# Refining a nanobody against a bacterial BMC domain-containing protein

The starting design is a nanobody (VHH) modelled against a helical face and the adjacent strands of a bacterial BMC domain-containing protein. All structures and outcomes here are computed, and none has been checked by experiment.

Target sequence: MFALGFIETQGFTAVFEAIDSACKAANVEVIGKEKLGGGYVTVVIRGDVAAVKAAVEAGVAKVGGLGKLIAGHVIPRPSAAVLSLLPK

Starting nanobody: QVQLQESGGGVVGPGGSLRLACAFSGRTISDYDMAWFRQTPGEERDFVAAIDDDGDDTSYGDFVEGRFTITRDNAKNTVNLQMNFLKPEDTADYYCAAQIVTPSVGYRKYWGQGTQVTVSS

Predicted complex (target, then binder):
């Protein structure tokens, strides 16, 4: 059973540091990055629920220190529909 | 087997300009987001600039204040940082970084060796 985490930022500013912080904080995989238009970027991570929560927390804190955090979010039990929408 | 080689650092007076270059080899640069970071003695590494894989999106650290421009040339496998109106505070080692995030590769990040920029009279 795995969870998904999402860290959404305005602009490209945080991508390098947010991913690094998230991966250092917990045993998670980064499975994608999506450019959403309007300058928004979302990074997607995967792992068990506790690890994903810790990783999103660390990445959100790093992005907050660097600028333009929009959202951090965890989906503990993603549906098959959510899984089908992940970056390829 | 990605390798990054920075060049173009040196010593300049205040208000001067330098153009840093980062040569990317081992893979095709077009799949990678690229960035510049800098580090001064006794401080953490600072984000300078980033440019995404197709060049449509760029970002700069707040301290850049419009003075630096990141560009990429995917045909030549290079990224450049044009630095204008340099200040003593810009003195640092400047590092090129490459990052890739895809489902097939996962997450990989690579660093160059750095090039020193010194701004002094």
């Amino acid at each position: 059973m795995f969870a998904l985490g999402f860290i959404e930022t305005q602009g490209f500013t945080a991508v390098f540091e947010a991913i690094d912080s998230a991966c250092k904080a917990a045993n998670v995989e980064v499975i994608g990055k999506e450019k959403l238009g309007g300058g928004y970027v979302t990074v997607v991570i995967r792992g068990d629920v506790a690890a994903v929560k810790a990783a999103v927390e660390a990445g959100v804190a790093k992005v907050g220190g660097l600028g333009k955090l929009i959202a951090g979010h965890v989906i503990p039990r993603p549906s098959a529909a959510v899984l089908s929408l992940l970056p390829k | 087997q990605v390798q990054l080689q920075e060049s173009g650092g040196g010593v300049v007076g205040p208000g001067g300009s330098l153009r840093l270059a980062c040569a990317f080899s081992g893979r095709t640069i077009s799949d990678y987001d690229m960035a510049w970071f800098r580090q001064t003695p006794g401080e953490e590494r600072d984000f300078v600039a980033a440019i995404d894989d197709d060049g449509d999106d760029t970002s700069y650290g707040d301290f850049v204040e419009g003075r630096f421009t990141i560009t990429r040339d995917n045909a030549k496998n290079t990224v450049n940082l044009q630095m204008n109106f340099l200040k003593p505070e810009d003195t640092a080692d400047y590092y090129c970084a490459a990052q890739i995030v895809t489902p097939s590769v996962g997450y990989r990040k690579y660093w160059g060796q750095g090039t020193q920029v010194t701004v002094s009279s």

Numbering is sequential along each chain and follows no antibody scheme. The binder's CDR1, CDR2 and framework surround target F12, T13 and F16, while CDR3 reaches toward target I19 and V30. Binder D33 forms a salt bridge with target K33, and binder D52, D53 and D54 pair with target K35. Each candidate is built from and compared with the best design so far, called the reference.

## Candidate 1

The changes are I51→V and S59→Q in CDR2, with Q99→R and T102→S in CDR3. Binder S59 rests against target F12 and T13, and Q99 against target F16; the other two only graze the target.

For this variant, predicted binding improves, and it becomes the reference. R99 keeps the F16 contact and adds salt bridges to target E17 and D20, although binder D33 loses its bridge. Charge pairing plausibly helps, but no change is tested alone.

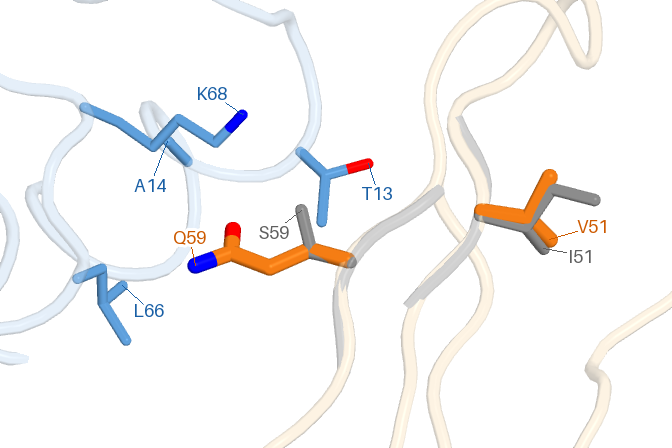
S59→Q and I51→V near target T13, A14, L66 and K68, with old side chains gray, new ones orange and target residues blue. Here and below, any dashes link polar atoms that lie close in one sampled model; the text follows the consensus of the predictions, so the two can differ.

## Candidate 2

CDR3 receives Y107→L, R108→G and K109→Q. Binder Y107 lies against target F16, I19 and V30 and hydrogen-bonds to D20. Binder K109 now pairs with that same aspartate, while R108 has no stable partner.

After these changes, the binder is predicted to hold on more tightly, so all three carry forward. L107 meets target F16, I19 and D20, Q109 settles against F16, and binder D33 regains its bridge. Since polar bonds to D20 are lost, a better nonpolar fit may explain the gain.

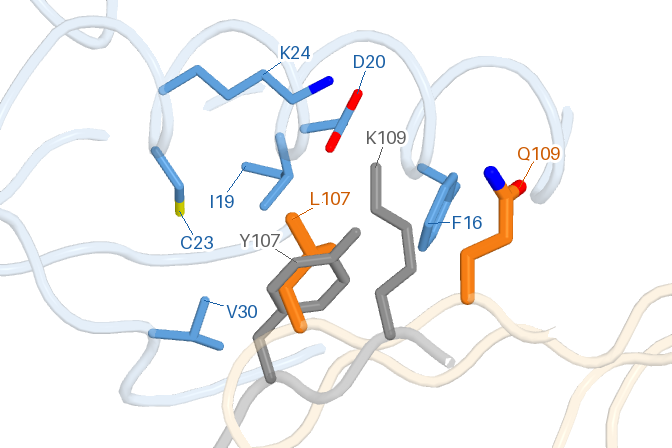
Y107→L and K109→Q near target F16, I19, D20, C23 and V30.

## Candidate 3

Next come G108→W and Q109→L in CDR3. The glycine brushes target F16, and the glutamine leans on it.

The binder is likely far looser than the reference, which stays. The model finds no reliable placement, so contacts cannot explain the result. Tryptophan may crowd a spot that glycine leaves open.

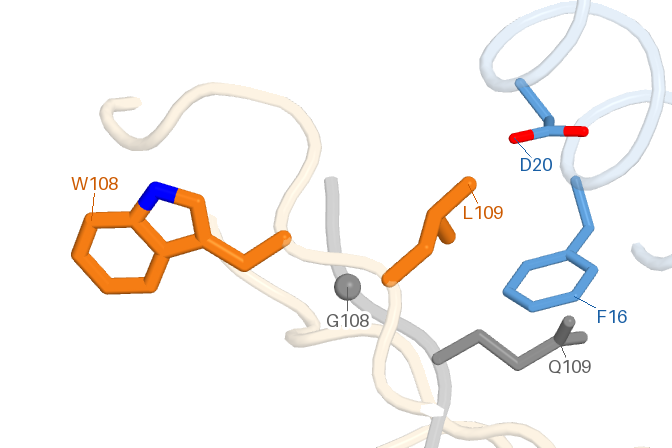
G108→W and Q109→L near target F16 and D20.

## Candidate 4

This candidate combines D53→Q, T58→W and Q59→W in CDR2 with G108→F in CDR3. Binder D53 pairs with target K35, while T58 and G108 make glancing contacts. Binder Q59 now hydrogen-bonds to T13 and the backbone of F12 and T13 on the target.

The set is predicted to be very harmful to binding and is dropped. No dependable pose emerges; lost polar bonds and added bulk are both possible causes.

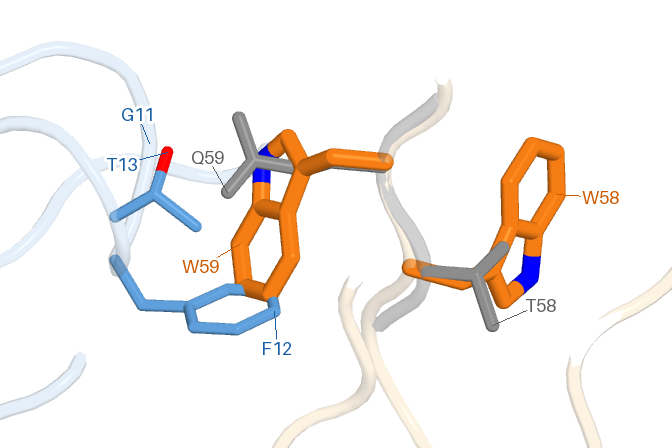
Q59→W and T58→W, overlaid on the earlier pose near target G11, F12 and T13.

## Candidate 5

CDR3 takes V101→T, S102→V, P103→V and G106→E. Binder V101 nestles among target F16, V30 and V43, P103 meets target I31, and the others skim target V30.

For this variant, predicted binding deteriorates sharply, and the reference stands. Its position is uncertain. Threonine may put a hydroxyl in oily surroundings, and replacing proline and glycine could reshape the loop.

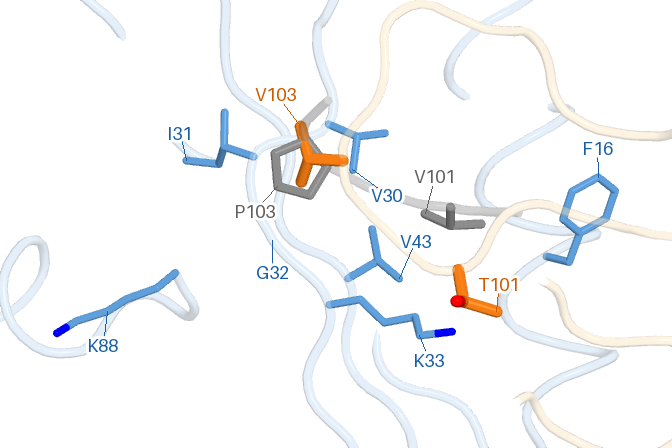
P103→V and V101→T, overlaid on the earlier pose near target F16, V30, I31 and V43.

## Candidate 6

V51→I and Q59→S restore starting CDR2 residues, alongside R99→I in CDR3. Binder V51 grazes target F12, Q59 bonds to target F12 and T13, and R99 contacts target F16 and pairs with E17.

The binder is expected to hold on much more loosely, so nothing is kept. No convincing pose appears. Serine probably cannot reach as far as glutamine, and isoleucine cannot form a salt bridge.

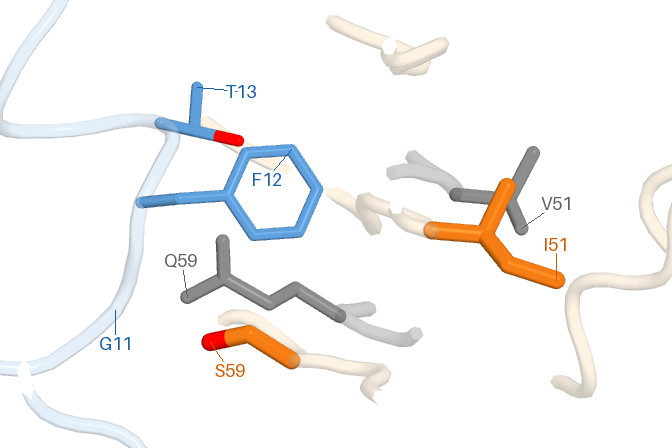
Q59→S and V51→I near target G11, F12 and T13.

## Candidate 7

The changes are I100→V and S104→R, both in CDR3. Binder I100 lightly touches target F16, and S104 has no lasting contact.

The binder is likely tighter than the reference and replaces it. Neither new side chain gains a contact. However, binder V101 now reaches target I19 and makes a backbone hydrogen bond to target K33, while binder D33 loses its bridge. The benefit may come indirectly from how the loop sits.

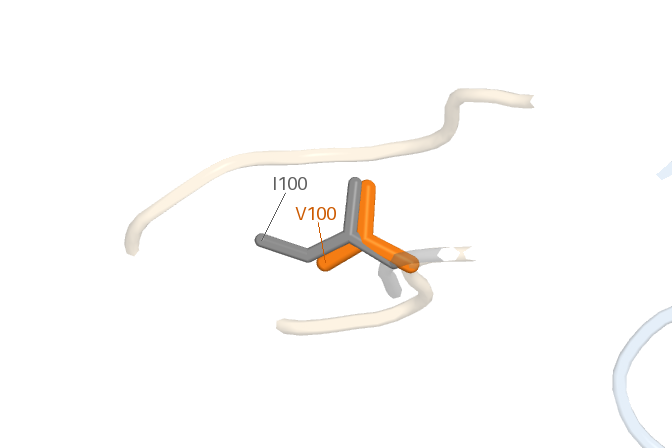
I100→V, with no target residue close enough to be drawn.

## Candidate 8

Q59→S in CDR2 joins V100→I, V101→I and Q109→R in CDR3. Binder Q59 bonds to target F12 and T13, V101 occupies the hydrophobic patch, and V100 and Q109 border target F16.

Together they are predicted to harm binding greatly and are discarded. S59 loses steady contact, and I101 gains target V15 but loses I19 and the backbone bond. These losses apparently outweigh a new salt bridge from binder R109 to target E17.

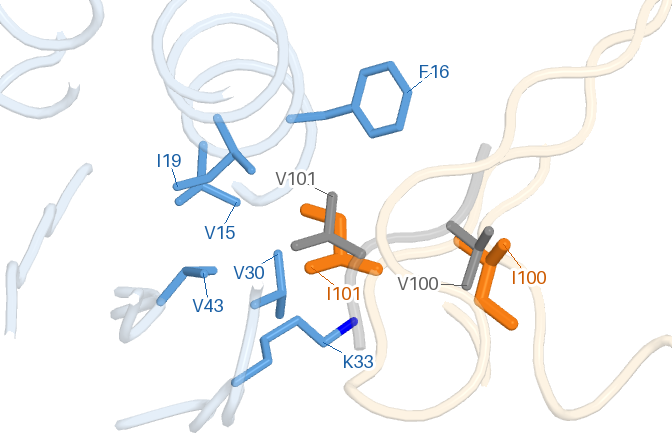
V101→I and V100→I near target V15, F16, I19, V30, K33 and V43.

## Candidate 9

Here D33→F in CDR1 accompanies Q59→M in CDR2. Both original residues touch target F12, with Q59 also supplying hydrogen bonds.

For this variant, binding probably deteriorates severely, leaving the reference in place. The model cannot place it with confidence. Methionine resembles glutamine in length but lacks its amide, and phenylalanine may crowd the target's ring.

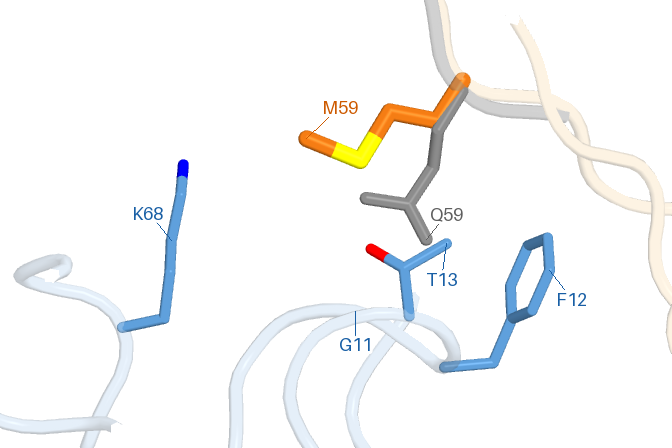
Q59→M, overlaid on the earlier pose near target G11, F12, T13 and K68.

## Candidate 10

D33→V, D52→S and P103→R span all three CDRs. Both binder aspartates touch target F12, and D52 also pairs with target K35. Binder P103 lies along target I31 and G32.

The binder is predicted to grip far more loosely, and the changes are set aside. Its pose is unresolved, but losing acids while adding arginine may suit this lysine-bearing surface poorly.

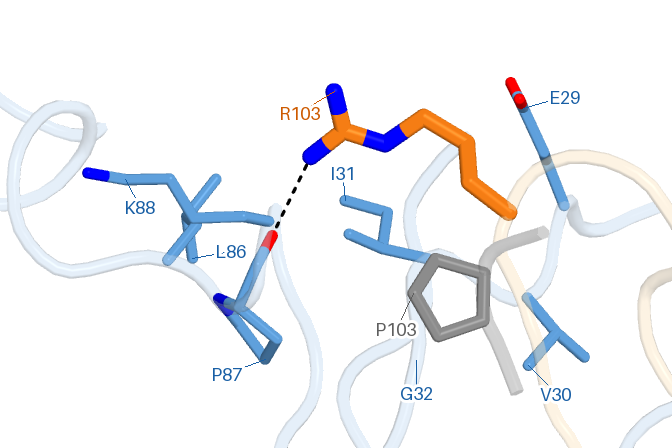
P103→R near target E29, V30, I31, G32 and K88.

## Candidate 11

D53→Q in CDR2 comes with V101→Y and G108→M in CDR3. Binder D53 pairs with target K35, V101 sits in the hydrophobic patch, and G108 skims target F16.

The binder is likely much looser than the reference, which remains. No trustworthy pose results. Tyrosine may be too large for valine's place, and glutamine gives up a charge pair.

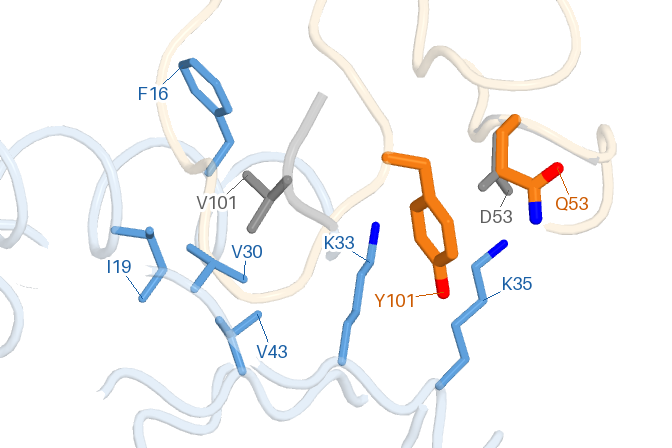
V101→Y and D53→Q, overlaid on the earlier pose near target F16, I19, V30, K35 and V43.

## Candidate 12

The changes are A50→V and D57→E in CDR2, plus R99→H in CDR3. Binder A50 and D57 flank target F12, while R99 meets target F16 and E17.

The predicted effect on binding is strongly harmful, so none carries forward. The binder shifts: V50 adds target F16, E57 stays by F12, and H99 touches F16, I19 and K33 without bridging to E17. Binder V101 also leaves F16, suggesting that the new contacts displace more useful ones.

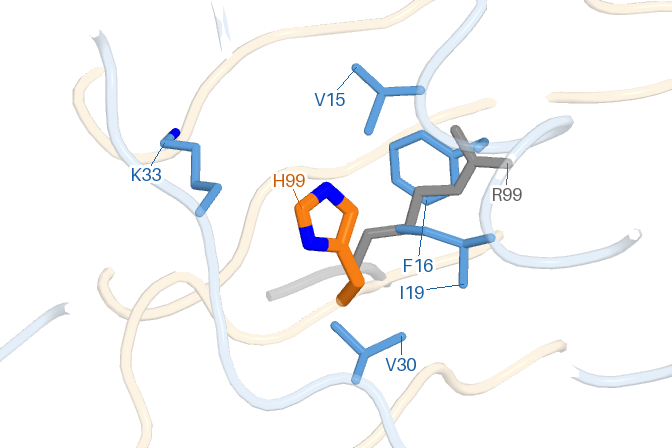
R99→H near target V15, F16, I19, V30 and K33, with the old binder overlaid on the new pose.

## Candidate 13

CDR2 receives D52→G and D57→G, and CDR3 receives G108→S. Both aspartates contact target F12, D52 pairs with target K35, and G108 grazes target F16.

For this variant, modelled binding falls steeply, and the reference is retained. With no reliable pose, one can only infer that the glycines remove support around target F12 and loosen CDR2.

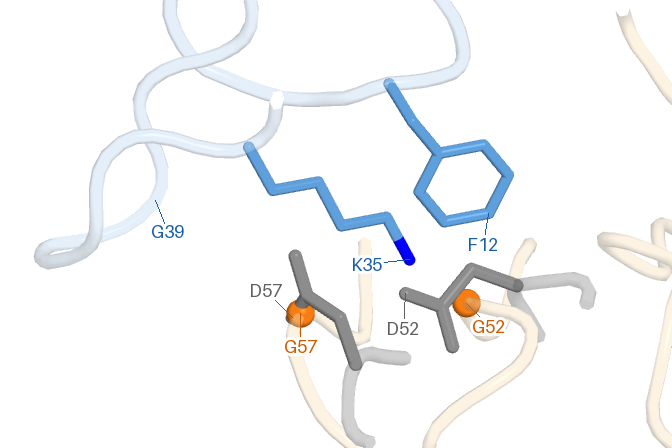
D52→G and D57→G near target F12, K35 and G39.

## Candidate 14

D57→Y in CDR2 joins R99→K and V101→S in CDR3. Binder D57 touches target F12, R99 pairs with target E17, and V101 covers the hydrophobic patch.

The binder is expected to hold on far less tightly, so the set is dropped. Its placement is unclear. Lysine preserves charge but changes bonding geometry, while serine probably leaves the patch underfilled.

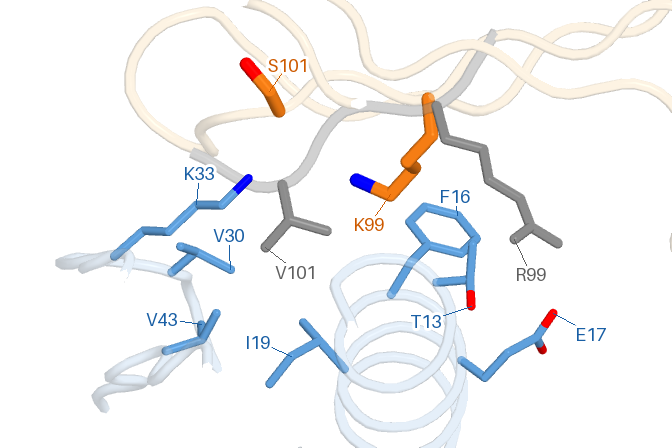
V101→S and R99→K, overlaid on the earlier pose near target F16, E17, I19, V30 and V43.

## Candidate 15

This candidate carries D52→E in CDR2 with S102→A, P103→V and G108→S in CDR3. Binder D52 meets target F12 and K35, P103 meets target I31 and G32, and the others make faint contact.

The binder is likely far looser, and the reference holds. No firm pose is available to explain this, though glutamate's extra length or an altered CDR3 shape could contribute.

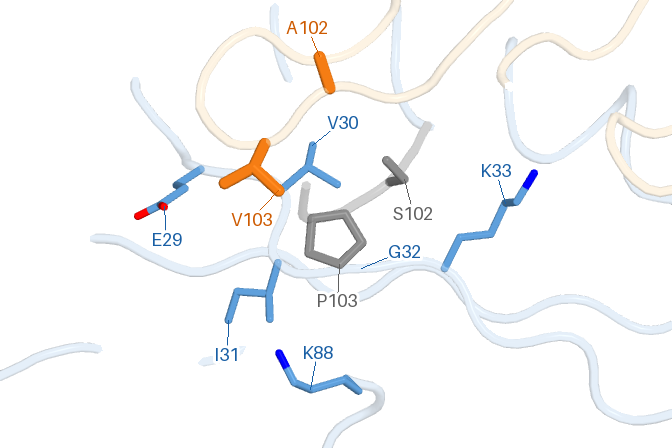
P103→V and S102→A near target V30, I31, G32 and K33.

## Candidate 16

D53→W in CDR2 is paired with V101→I in CDR3. Binder D53 bridges to target K35, and V101 combines hydrophobic contact with a backbone bond to target K33.

The pair is predicted to harm binding, though less drastically, and is not kept. W53 rests against target K35 without a salt bridge. I101 adds target V15 but again lacks the backbone bond, so broader contact seems not to replace the polar interactions.

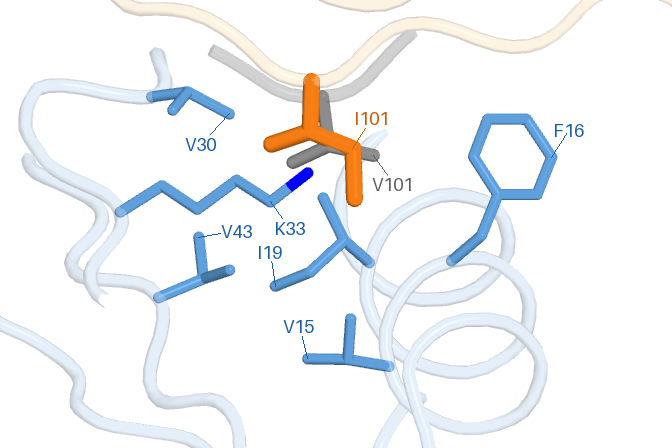
V101→I near target V15, F16, I19, V30, K33 and V43.

## What this target wants from a binder

Candidate 7 is the best design, with far better predicted binding than the start and a moderately confident modelled interface.

Final nanobody: QVQLQESGGGVVGPGGSLRLACAFSGRTISDYDMAWFRQTPGEERDFVAAVDDDGDDTQYGDFVEGRFTITRDNAKNTVNLQMNFLKPEDTADYYCAARVVSPRVGLGQYWGQGTQVTVSS

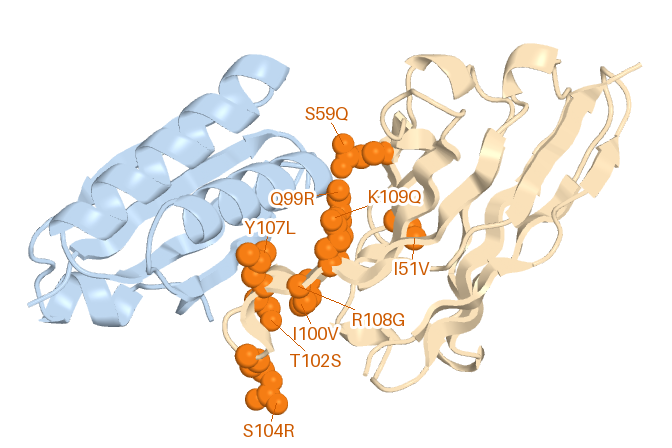
The final complex, with the target pale blue, the binder pale orange and side chains that differ from the start as orange spheres.

The predictions favor compact hydrophobic residues in CDR3: binder V101 against target F16, I19, V30 and V43, L107 along the helix, and P103 beside the strand. Binder R99 supplies a positive partner for target E17, and Q109 helps cover F16.

In CDR2, they favor an amide at binder position 59 for hydrogen bonds to target F12 and T13, and aspartates at 52 to 54 facing target K35. Small binder residues D33, A50 and D57 surround target F12, while framework F47 meets T13.

Because changes came in groups, individual preferences remain inferences. The predictions argue against trading these polar partners for bulk, making binder position 101 larger or polar, and replacing binder P103 or G108.